The target is riboflavin synthase from Ichthyocystis, the enzyme that catalyzes the last step of riboflavin synthesis. The sequence used may represent just one domain.

Target sequence: MFTGIISGVGRVISVCPKSSGASVFVELCRDRSSGFDLSLVSVGDSVCVSGVCLTVVSVTDAGCGFDVSAETLSCTCLLDVTGALVNLETSLRPSSLVGGHFVYGHVDCVGKIVVWRSVCDSQEMVVSIPPLFAPYIARKCSIAVDGISLTVNGVEDGVEDVRFSVNLIPHTLSHTTSSNFDLSTSVNVEVDMMARYASRCAEVFLNCSRNNGV

Starting binder, a nanobody (VHH): QVQLQESGGGLVQAGESLRLSCAASGGTSSLSAMGWFRQAPGKEREFVASIKSKSDFTYAMDFVKGRFTISRDNSKNTLYLQMNSLKPEDTAVYYCAAQRFPLDLLKVEYYNYWGQGTQVTVSS

Predicted starting complex, target first:
């Protein structure tokens, strides 16, 4: 479990295909990783890599290796792209501060950036995702984008997509991969788990109402 | 608007090979993945193989591993399916398909664009 507060930035150095997935090695970008201490990372630990919860299978002085399933690679972006920059966060401890929201590292979909523009010192970002995720997106709710905990400022439902807007403040831009975003960048998106449970409860309630002739 | 056109289908004998092609046009830079599906008479459309646009990551079903190879020529915006050691069970209409969002590559409902299909018939 994670918070969506990024502690380091890494780069995918190698992607070695396997019969059912890939071995991926992520090297730490030391100038952008002051909150990510490799000496505290062990084999078997969970690390969130741009929103994807992965188990560490190797650790070196330079970074971490992971075995990534074919299913994960089919549903996410970045991990199979040599040279890609990724956000890094170690799993929560009982004493950890939760500065963002609870992030599971289970990517729901890949979205595309359709608006990227400066607003004073910040960036406005609008992300387009499949319309089936519209029930999980609301104004003032949390959302994870490449593992970054962000607040939704606006939502626009469409036939072919749903779009949500967020504002990226200078601290986020300087401490995450988001400084390298532009139009048409693909991003990993995880909806808030609370929204998923609420939507499921509403679905069950509506089905009961239909069965009772409502 | 994205358009997909399959070619290369036909009648072959068991053990022979075919190469299917799918030409993509009309704003293909928006595509995140392309793939092949097949539909035998009286059966549901099933996933065969796919490839992501940006990473050359490929995924293929077990029943075709070692026999079918998916590939892509980015300069021609063309997807290929090399089908070797064909069996009568491979008889189907083969569809080229593409995704806007790289969701689950195996799920029919996540493919936004489809070709008209090409018939492959394998006689025993």
């Amino acid at each position: 479990m994670f918070t969506g507060i990024i502690s380091g930035v890494g780069r995918v150095i190698s992607v070695c295909p396997k019969s059912s997935g890939a071995s991926v090695f992520v090297e730490l970008c030391r100038d952008r990783s002051s909150g990510f201490d490799l000496s505290l990372v062990s084999v078997g630990d969970s690390v969130c890599v741009s929103g994807v919860c992965l188990t560490v299978v190797s650790v070196t002085d330079a970074g971490c290796g992971f075995d990534v399933s074919a299913e994960t690679l089919s549903c996410t972006c970045l991990l199979d792209v040599t040279g890609a920059l990724v956000n890094l966060e170690t799993s929560l401890r009982p004493s950890s501060l939760v500065g963002g929201h609870f992030v599971y590292g289970h990517v729901d979909c890949v979205g595309k950036i359709v608006v990227w523009r400066s607003v004073c010192d910040s960036q406005e970002m609008v992300v387009s995702i499949p319309p089936l995720f519209a029930p999980y997106i609301a104004r003032k709710c949390s959302i994870a984008v490449d593992g970054i905990s962000l607040t939704v400022n606006g939502v626009e439902d469409g036939v072919e997509d749903v779009r949500f807007s967020v504002n990226l403040i200078p601290h986020t831009l300087s401490h995450t991969t988001s400084s390298n975003f532009d139009l048409s960048t693909s991003v990993n998106v995880e909806v808030d788990m609370m929204a998923r449970y609420a939507s499921r409860c509403a679905e069950v309630f509506l089905n009961c109402s239909r069965n009772n002739g409502v | 608007q994205v358009q997909l056109q399959e070619s290369g289908g036909g009648l072959v004998q068991a053990g022979e090979s075919l190469r299917l092609s799918c030409a993509a046009s009309g704003g293909t830079s928006s595509l995140s993945a392309m793939g092949w599906f097949r539909q035998a008479p009286g059966k549901e459309r099933e996933f065969v193989a796919s490839i992501k646009s940006k990473s050359d990551f490929t995924y293929a079903m077990d029943f075709v591993k070692g026999r079918f190879t998916i590939s892509r020529d980015n300069s021609k915006n063309t997807l290929y399916l090399q089908m070797n050691s064909l069996k009568p069970e491979d008889t189907a209409v083969y569809y080229c398909a593409a995704q806007r969002f790289p969701l689950d590559l195996l799920k029919v409902e996540y493919y936004n664009y489809w070709g008209q299909g090409t018939q492959v018939t394998v006689s025993s």

The site includes the target's helical residues A70, E71, L73, S74 and C75, strand residues such as V110 and K112, and loop residues such as D80, P130 and D161. Numbering is sequential along each chain and follows no antibody scheme. All structures and binding effects here are computed, not measured. Each mutant is made from the best design so far, called the template.

## Mutant 1: D104→G

The binder's D104, in CDR3, only grazes target S74 and C75. What does replacing it with glycine do?

Prediction: Binding is essentially unchanged, and the template stays. G104 grazes the same residues. Binder R100 gains a salt bridge to target D161 but nears the like-charged R163, and two packing contacts disappear elsewhere, so gains and losses may cancel.

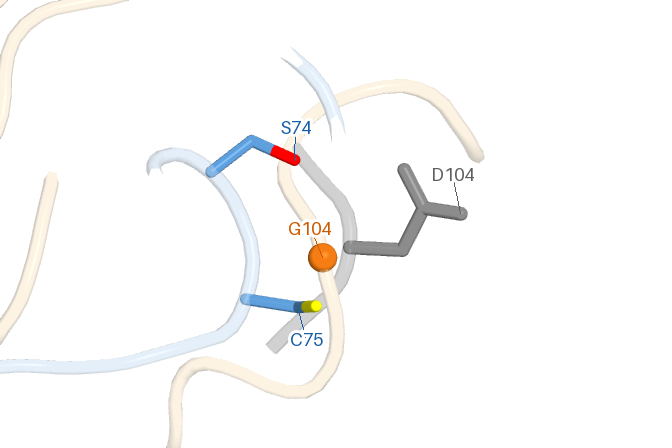
D104→G beside target S74 and C75, with the old side chain gray, the new residue orange and target residues blue. In every panel, a dashed line is a polar contact in that particular model; some don't hold up in repeat predictions, and the text doesn't count them.

## Mutant 2: L31→N

In the binder's CDR1, L31 makes no lasting contact with the target. How does asparagine fare here?

Prediction: The calculation has no clear preference, so leucine stays. N31 hydrogen-bonds to target S186 and the S184 backbone, and binder D56 gains bonds to target D80 and T82. Losses, including binder S30's bond to target K112, may offset these, as may the cost of stripping water from polar groups.

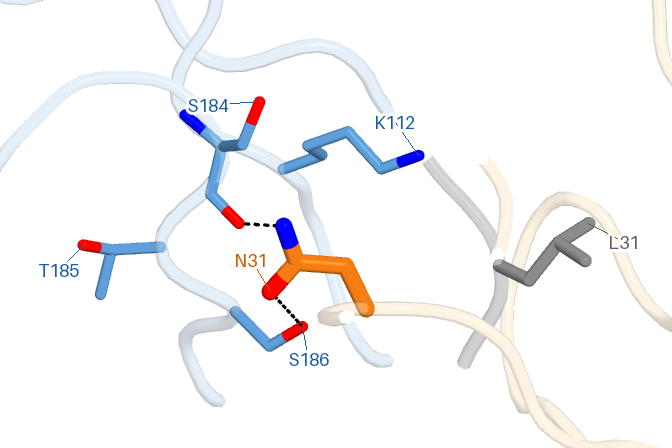
L31→N near target K112, S184, T185 and S186, with the old binder laid onto the new pose.

## Mutant 3: S55→T

The binder's S55, in CDR2, lies against target D80 and hydrogen-bonds to it. What happens with threonine?

Prediction: The mutant is predicted to bind worse and is dropped. Its placement is too uncertain to show contacts. Threonine keeps the hydroxyl, so its extra methyl group may be crowding a close polar fit.

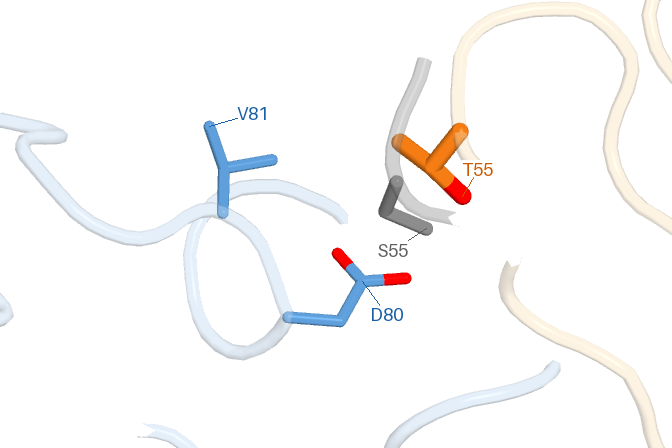
S55→T with target D80 and V81.

## Mutant 4: L106→F

L106, in the binder's CDR3, has no steady partner on the target. What follows from replacing it with phenylalanine?

Prediction: The calculation favors this mutant, which becomes the template. F106 rests against target A70, E71 and S74, while binder Y59 shifts from target A70 to L73 and bonds to its backbone. The larger side chain probably reaches a helix surface that leucine misses.

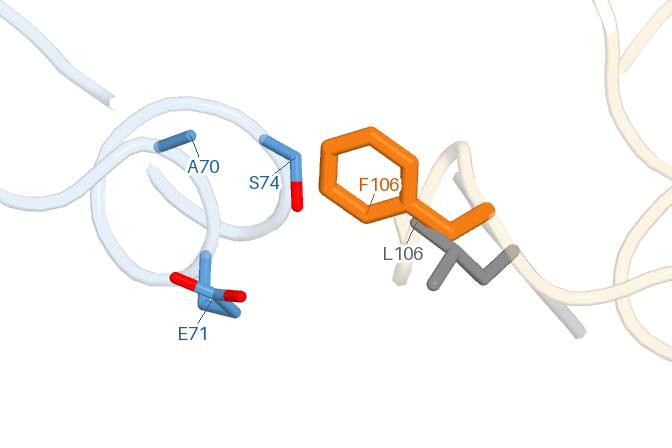
L106→F with target A70, E71 and S74.

## Mutant 5: F106→K

The binder's F106 now covers target A70, E71 and S74. How does lysine compare?

Prediction: It is predicted to bind about equally well, and F106 stays. K106 only brushes target E71, but binder F57 and Y59 pick up contact with target A70. That rearrangement may compensate, suggesting that an aromatic ring is not essential here.

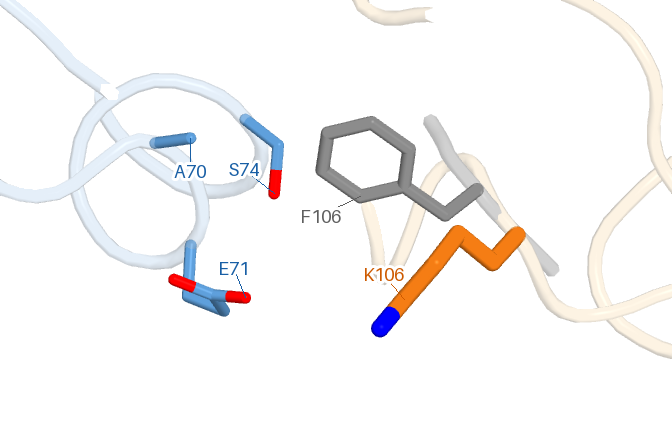
F106→K with target A70, E71 and S74.

## Mutant 6: K52→H

K52, in the binder's CDR2, forms a salt bridge with target D80 and hydrogen-bonds to the backbone of L73 and T76. What does histidine do in its place?

Prediction: This mutant is predicted to bind far worse, so K52 is retained. No reliable bound arrangement emerges. Histidine is shorter and mostly uncharged at neutral pH, so it probably cannot satisfy the carboxylate and both backbone carbonyls as lysine does.

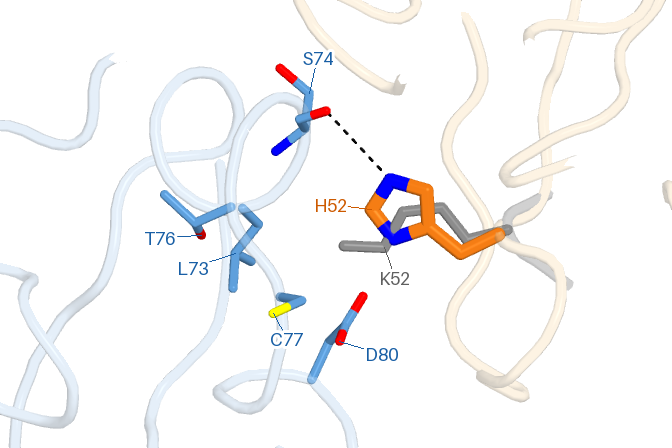
K52→H with target L73, S74, T76, C77 and D80.

## Mutant 7: D104→E

The binder's D104 still lightly touches target S74 and C75. What is the effect of glutamate, one carbon longer?

Prediction: The replacement is disfavored by the calculation and discarded. E104 makes the same faint contacts, while binder Y59 loses its interactions with target L73 and D80. A longer acid may sit poorly near the target's own acidic groups, though the contacts do not show why Y59 is affected.

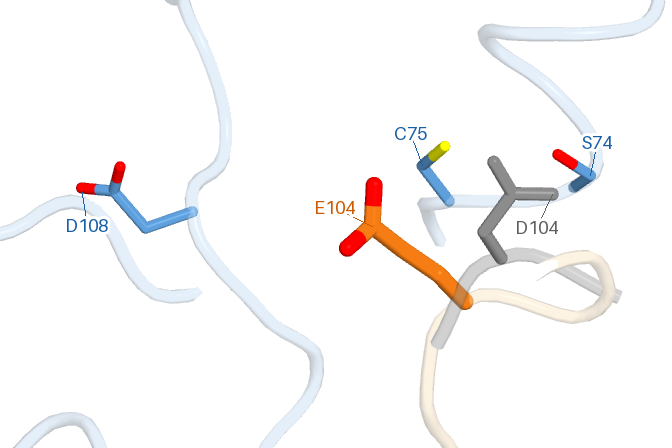
D104→E with target S74, C75 and D108.

## Mutant 8: D104→G

With F106 in the template, binder D104 remains at the edge of target S74 and C75. How does glycine fare in this setting?

Prediction: Here it is predicted to bind better, and the mutant becomes the template. The contacts do not explain this: G104 still only skims those residues, and binder Y59 loses some contact with the helix. Shedding an unpaired charge may help, but the neutral result in mutant 1 suggests that any benefit depends on the surrounding loop.

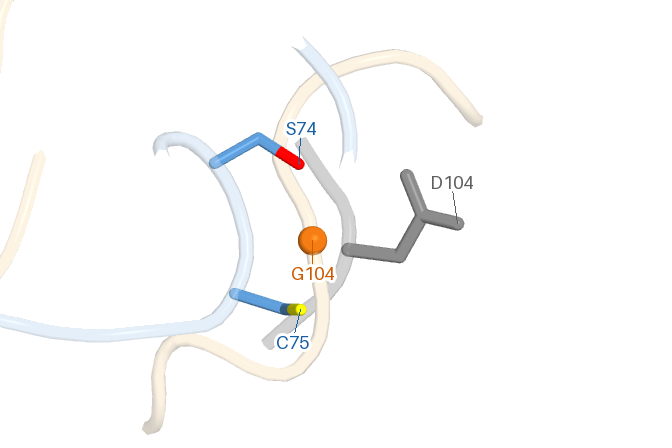
D104→G with target S74 and C75.

## Mutant 9: K52→H

In the G104 template, binder K52 pairs with target D80, bonds to the L73 and T76 backbone and leans on S74. What does histidine do now?

Prediction: The calculation again strongly disfavors it, and lysine stays. The complex cannot be modelled with confidence. The same result on two templates supports the inference that this spot needs lysine's reach and charge.

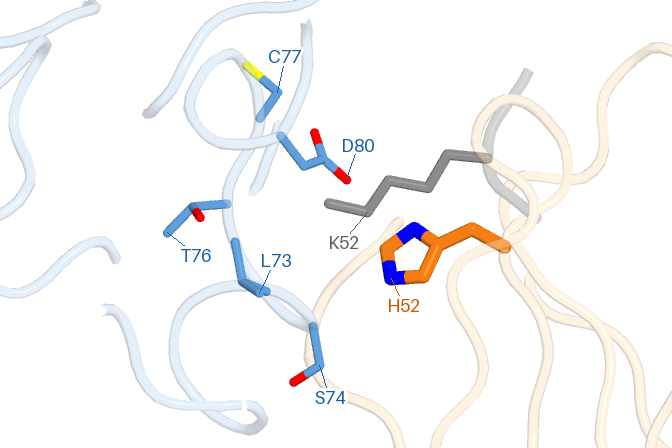
K52→H with target L73, S74, T76, C77 and D80.

## Mutant 10: F57→Y

The binder's F57, in CDR2, nestles among target V15, P17, A22, L73 and D80. What comes of adding tyrosine's hydroxyl?

Prediction: Computed binding hardly changes, and F57 is kept. Y57 still touches target P17 and L73 and bonds to the G21 backbone, but leaves V15, A22 and D80. This looks like an even trade of packing for hydrogen bonding.

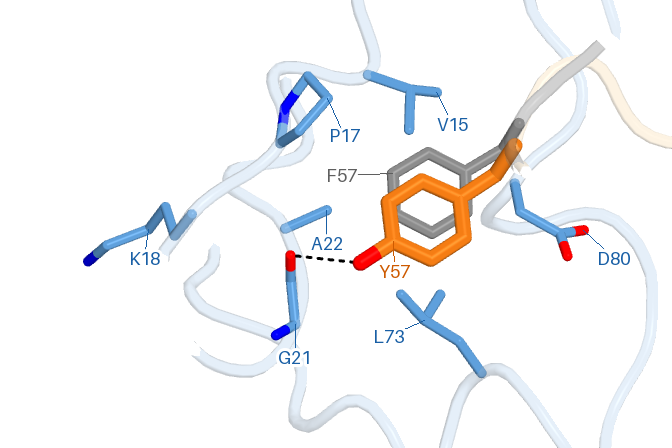
F57→Y with target V15, P17, G21, A22, L73 and D80.

## Mutant 11: G104→F

The binder's G104 has only glancing contact with target S74 and C75. What happens when it becomes phenylalanine?

Prediction: The mutant is neither favored nor disfavored, so glycine remains. F104 lies against target E71 and forms a backbone-to-backbone hydrogen bond with S74, while binder F106 loses target A70 and binder Y59 loses its bond to target D80. Since glycine and phenylalanine fare alike, charge may matter more here than size.

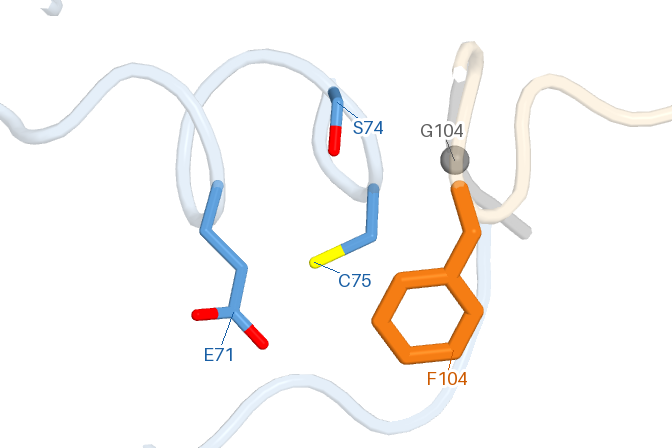
G104→F with target E71, S74 and C75.

## Mutant 12: P102→I

P102, in the binder's CDR3, sits against target V110. How does isoleucine compare?

Prediction: The mutant is predicted to bind far better and becomes the template. I102 touches both target C75 and V110, and its backbone hydrogen-bonds to that of V110. Binder R100 also gains a salt bridge to target D161. Proline lacks a backbone NH, so the replacement probably supplies a donor for the target strand while adding nonpolar contact.

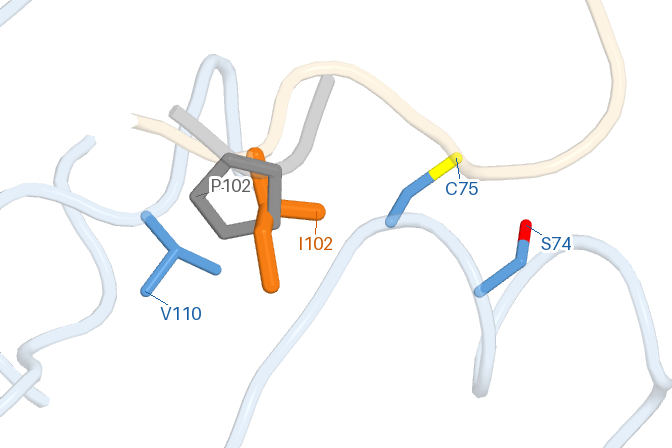
P102→I with target S74, C75 and V110.

## Mutant 13: L105→F

The binder's L105, also in CDR3, rests on target S74. What does phenylalanine do here?

Prediction: The calculation disfavors it, and leucine stays. F105 still touches only S74. Despite some gains elsewhere, binder F57 loses target V15 and P17, and binder S55 loses its bond to the target D80 backbone. The extra bulk may displace CDR2 without finding a new partner of its own.

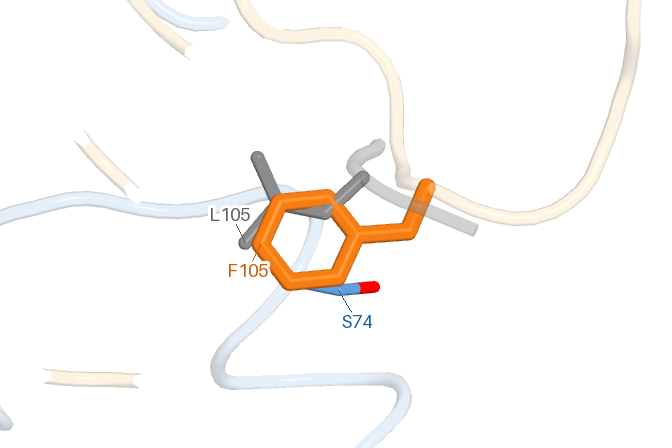
L105→F with target S74.

## Mutant 14: F101→L

F101, in the binder's CDR3, lies across target S128, I129, P130 and D161. What is the effect of leucine?

Prediction: Modelled binding is about the same, and F101 stays. L101 keeps the first three contacts and exchanges D161 for target G111 and K112, while binder I102 loses target C75. This patch appears to accept either hydrophobic shape.

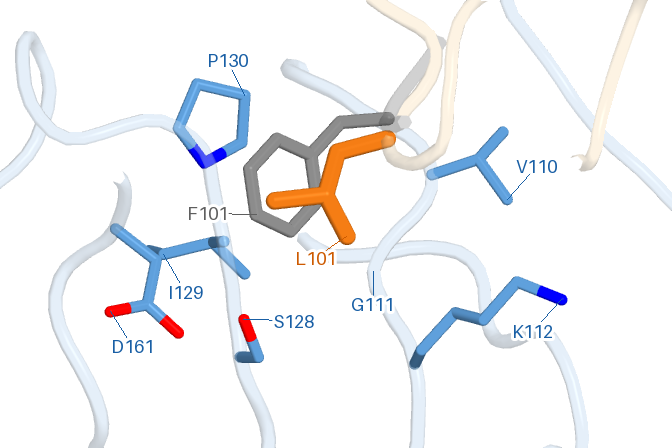
F101→L with target G111, K112, S128, I129, P130 and D161.

## Mutant 15: R100→K

The binder's R100, in CDR3, forms a salt bridge with target D161 but lies near the positive R163. How does lysine fare?

Prediction: The two are predicted to bind similarly, leaving the template unchanged. K100 only brushes target K112, E160 and D161, and binder S29 gains a backbone hydrogen bond to target K112. Losing the attraction and the repulsion together may leave little net effect.

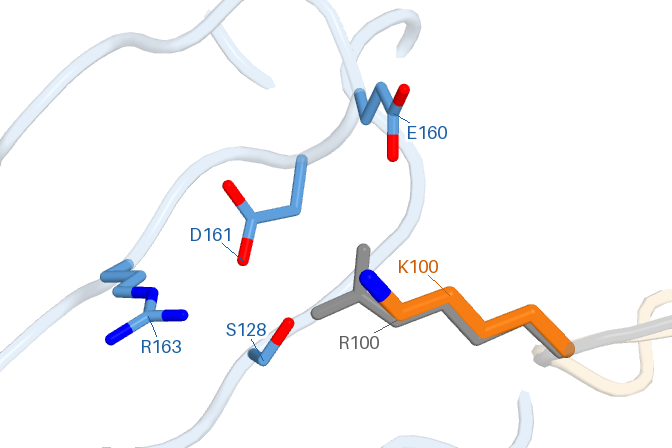
R100→K with target S128, E160, D161 and R163.

## The final design

The best design overall carries P102→I + D104→G + L106→F. It is predicted to bind far better than the starting nanobody, and its interface is modelled with confidence.

Final sequence: QVQLQESGGGLVQAGESLRLSCAASGGTSSLSAMGWFRQAPGKEREFVASIKSKSDFTYAMDFVKGRFTISRDNSKNTLYLQMNSLKPEDTAVYYCAAQRFILGLFKVEYYNYWGQGTQVTVSS

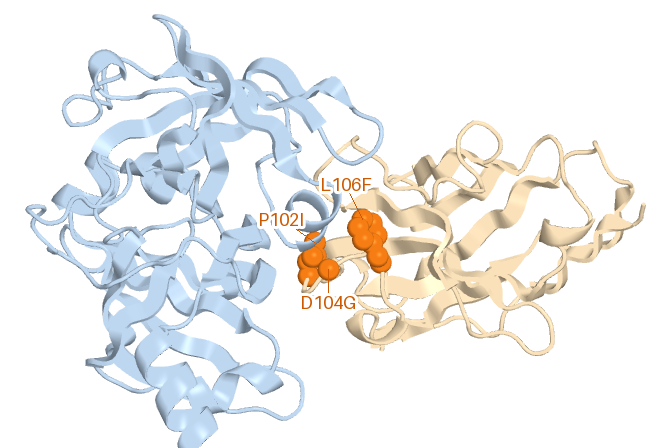
The whole final complex, with the target pale blue, the binder pale orange and side chains that differ from the start as orange spheres.

## What this target wants

In CDR2, the predictions favor a polar cluster around target D80: lysine at binder position 52 for the salt bridge, with S55 and Y59 adding hydrogen bonds. Phenylalanine or tyrosine at 57 covers target P17 and L73.

In CDR3, they most strongly favor isoleucine at 102, which offers target V110 both nonpolar contact and a backbone hydrogen bond. Phenylalanine or leucine suits 101, and a long side chain, phenylalanine or lysine, suits 106. With F106 present, an uncharged residue is preferred at 104, while 100 accepts arginine or lysine. Binder L103 and framework K65 also contact the target but are untested.

The predictions argue against histidine at 52 above all, and also against proline at 102, glutamate at 104, threonine at 55 and phenylalanine at 105. A new contact alone does not ensure better predicted binding, so each replacement is best judged across the whole interface.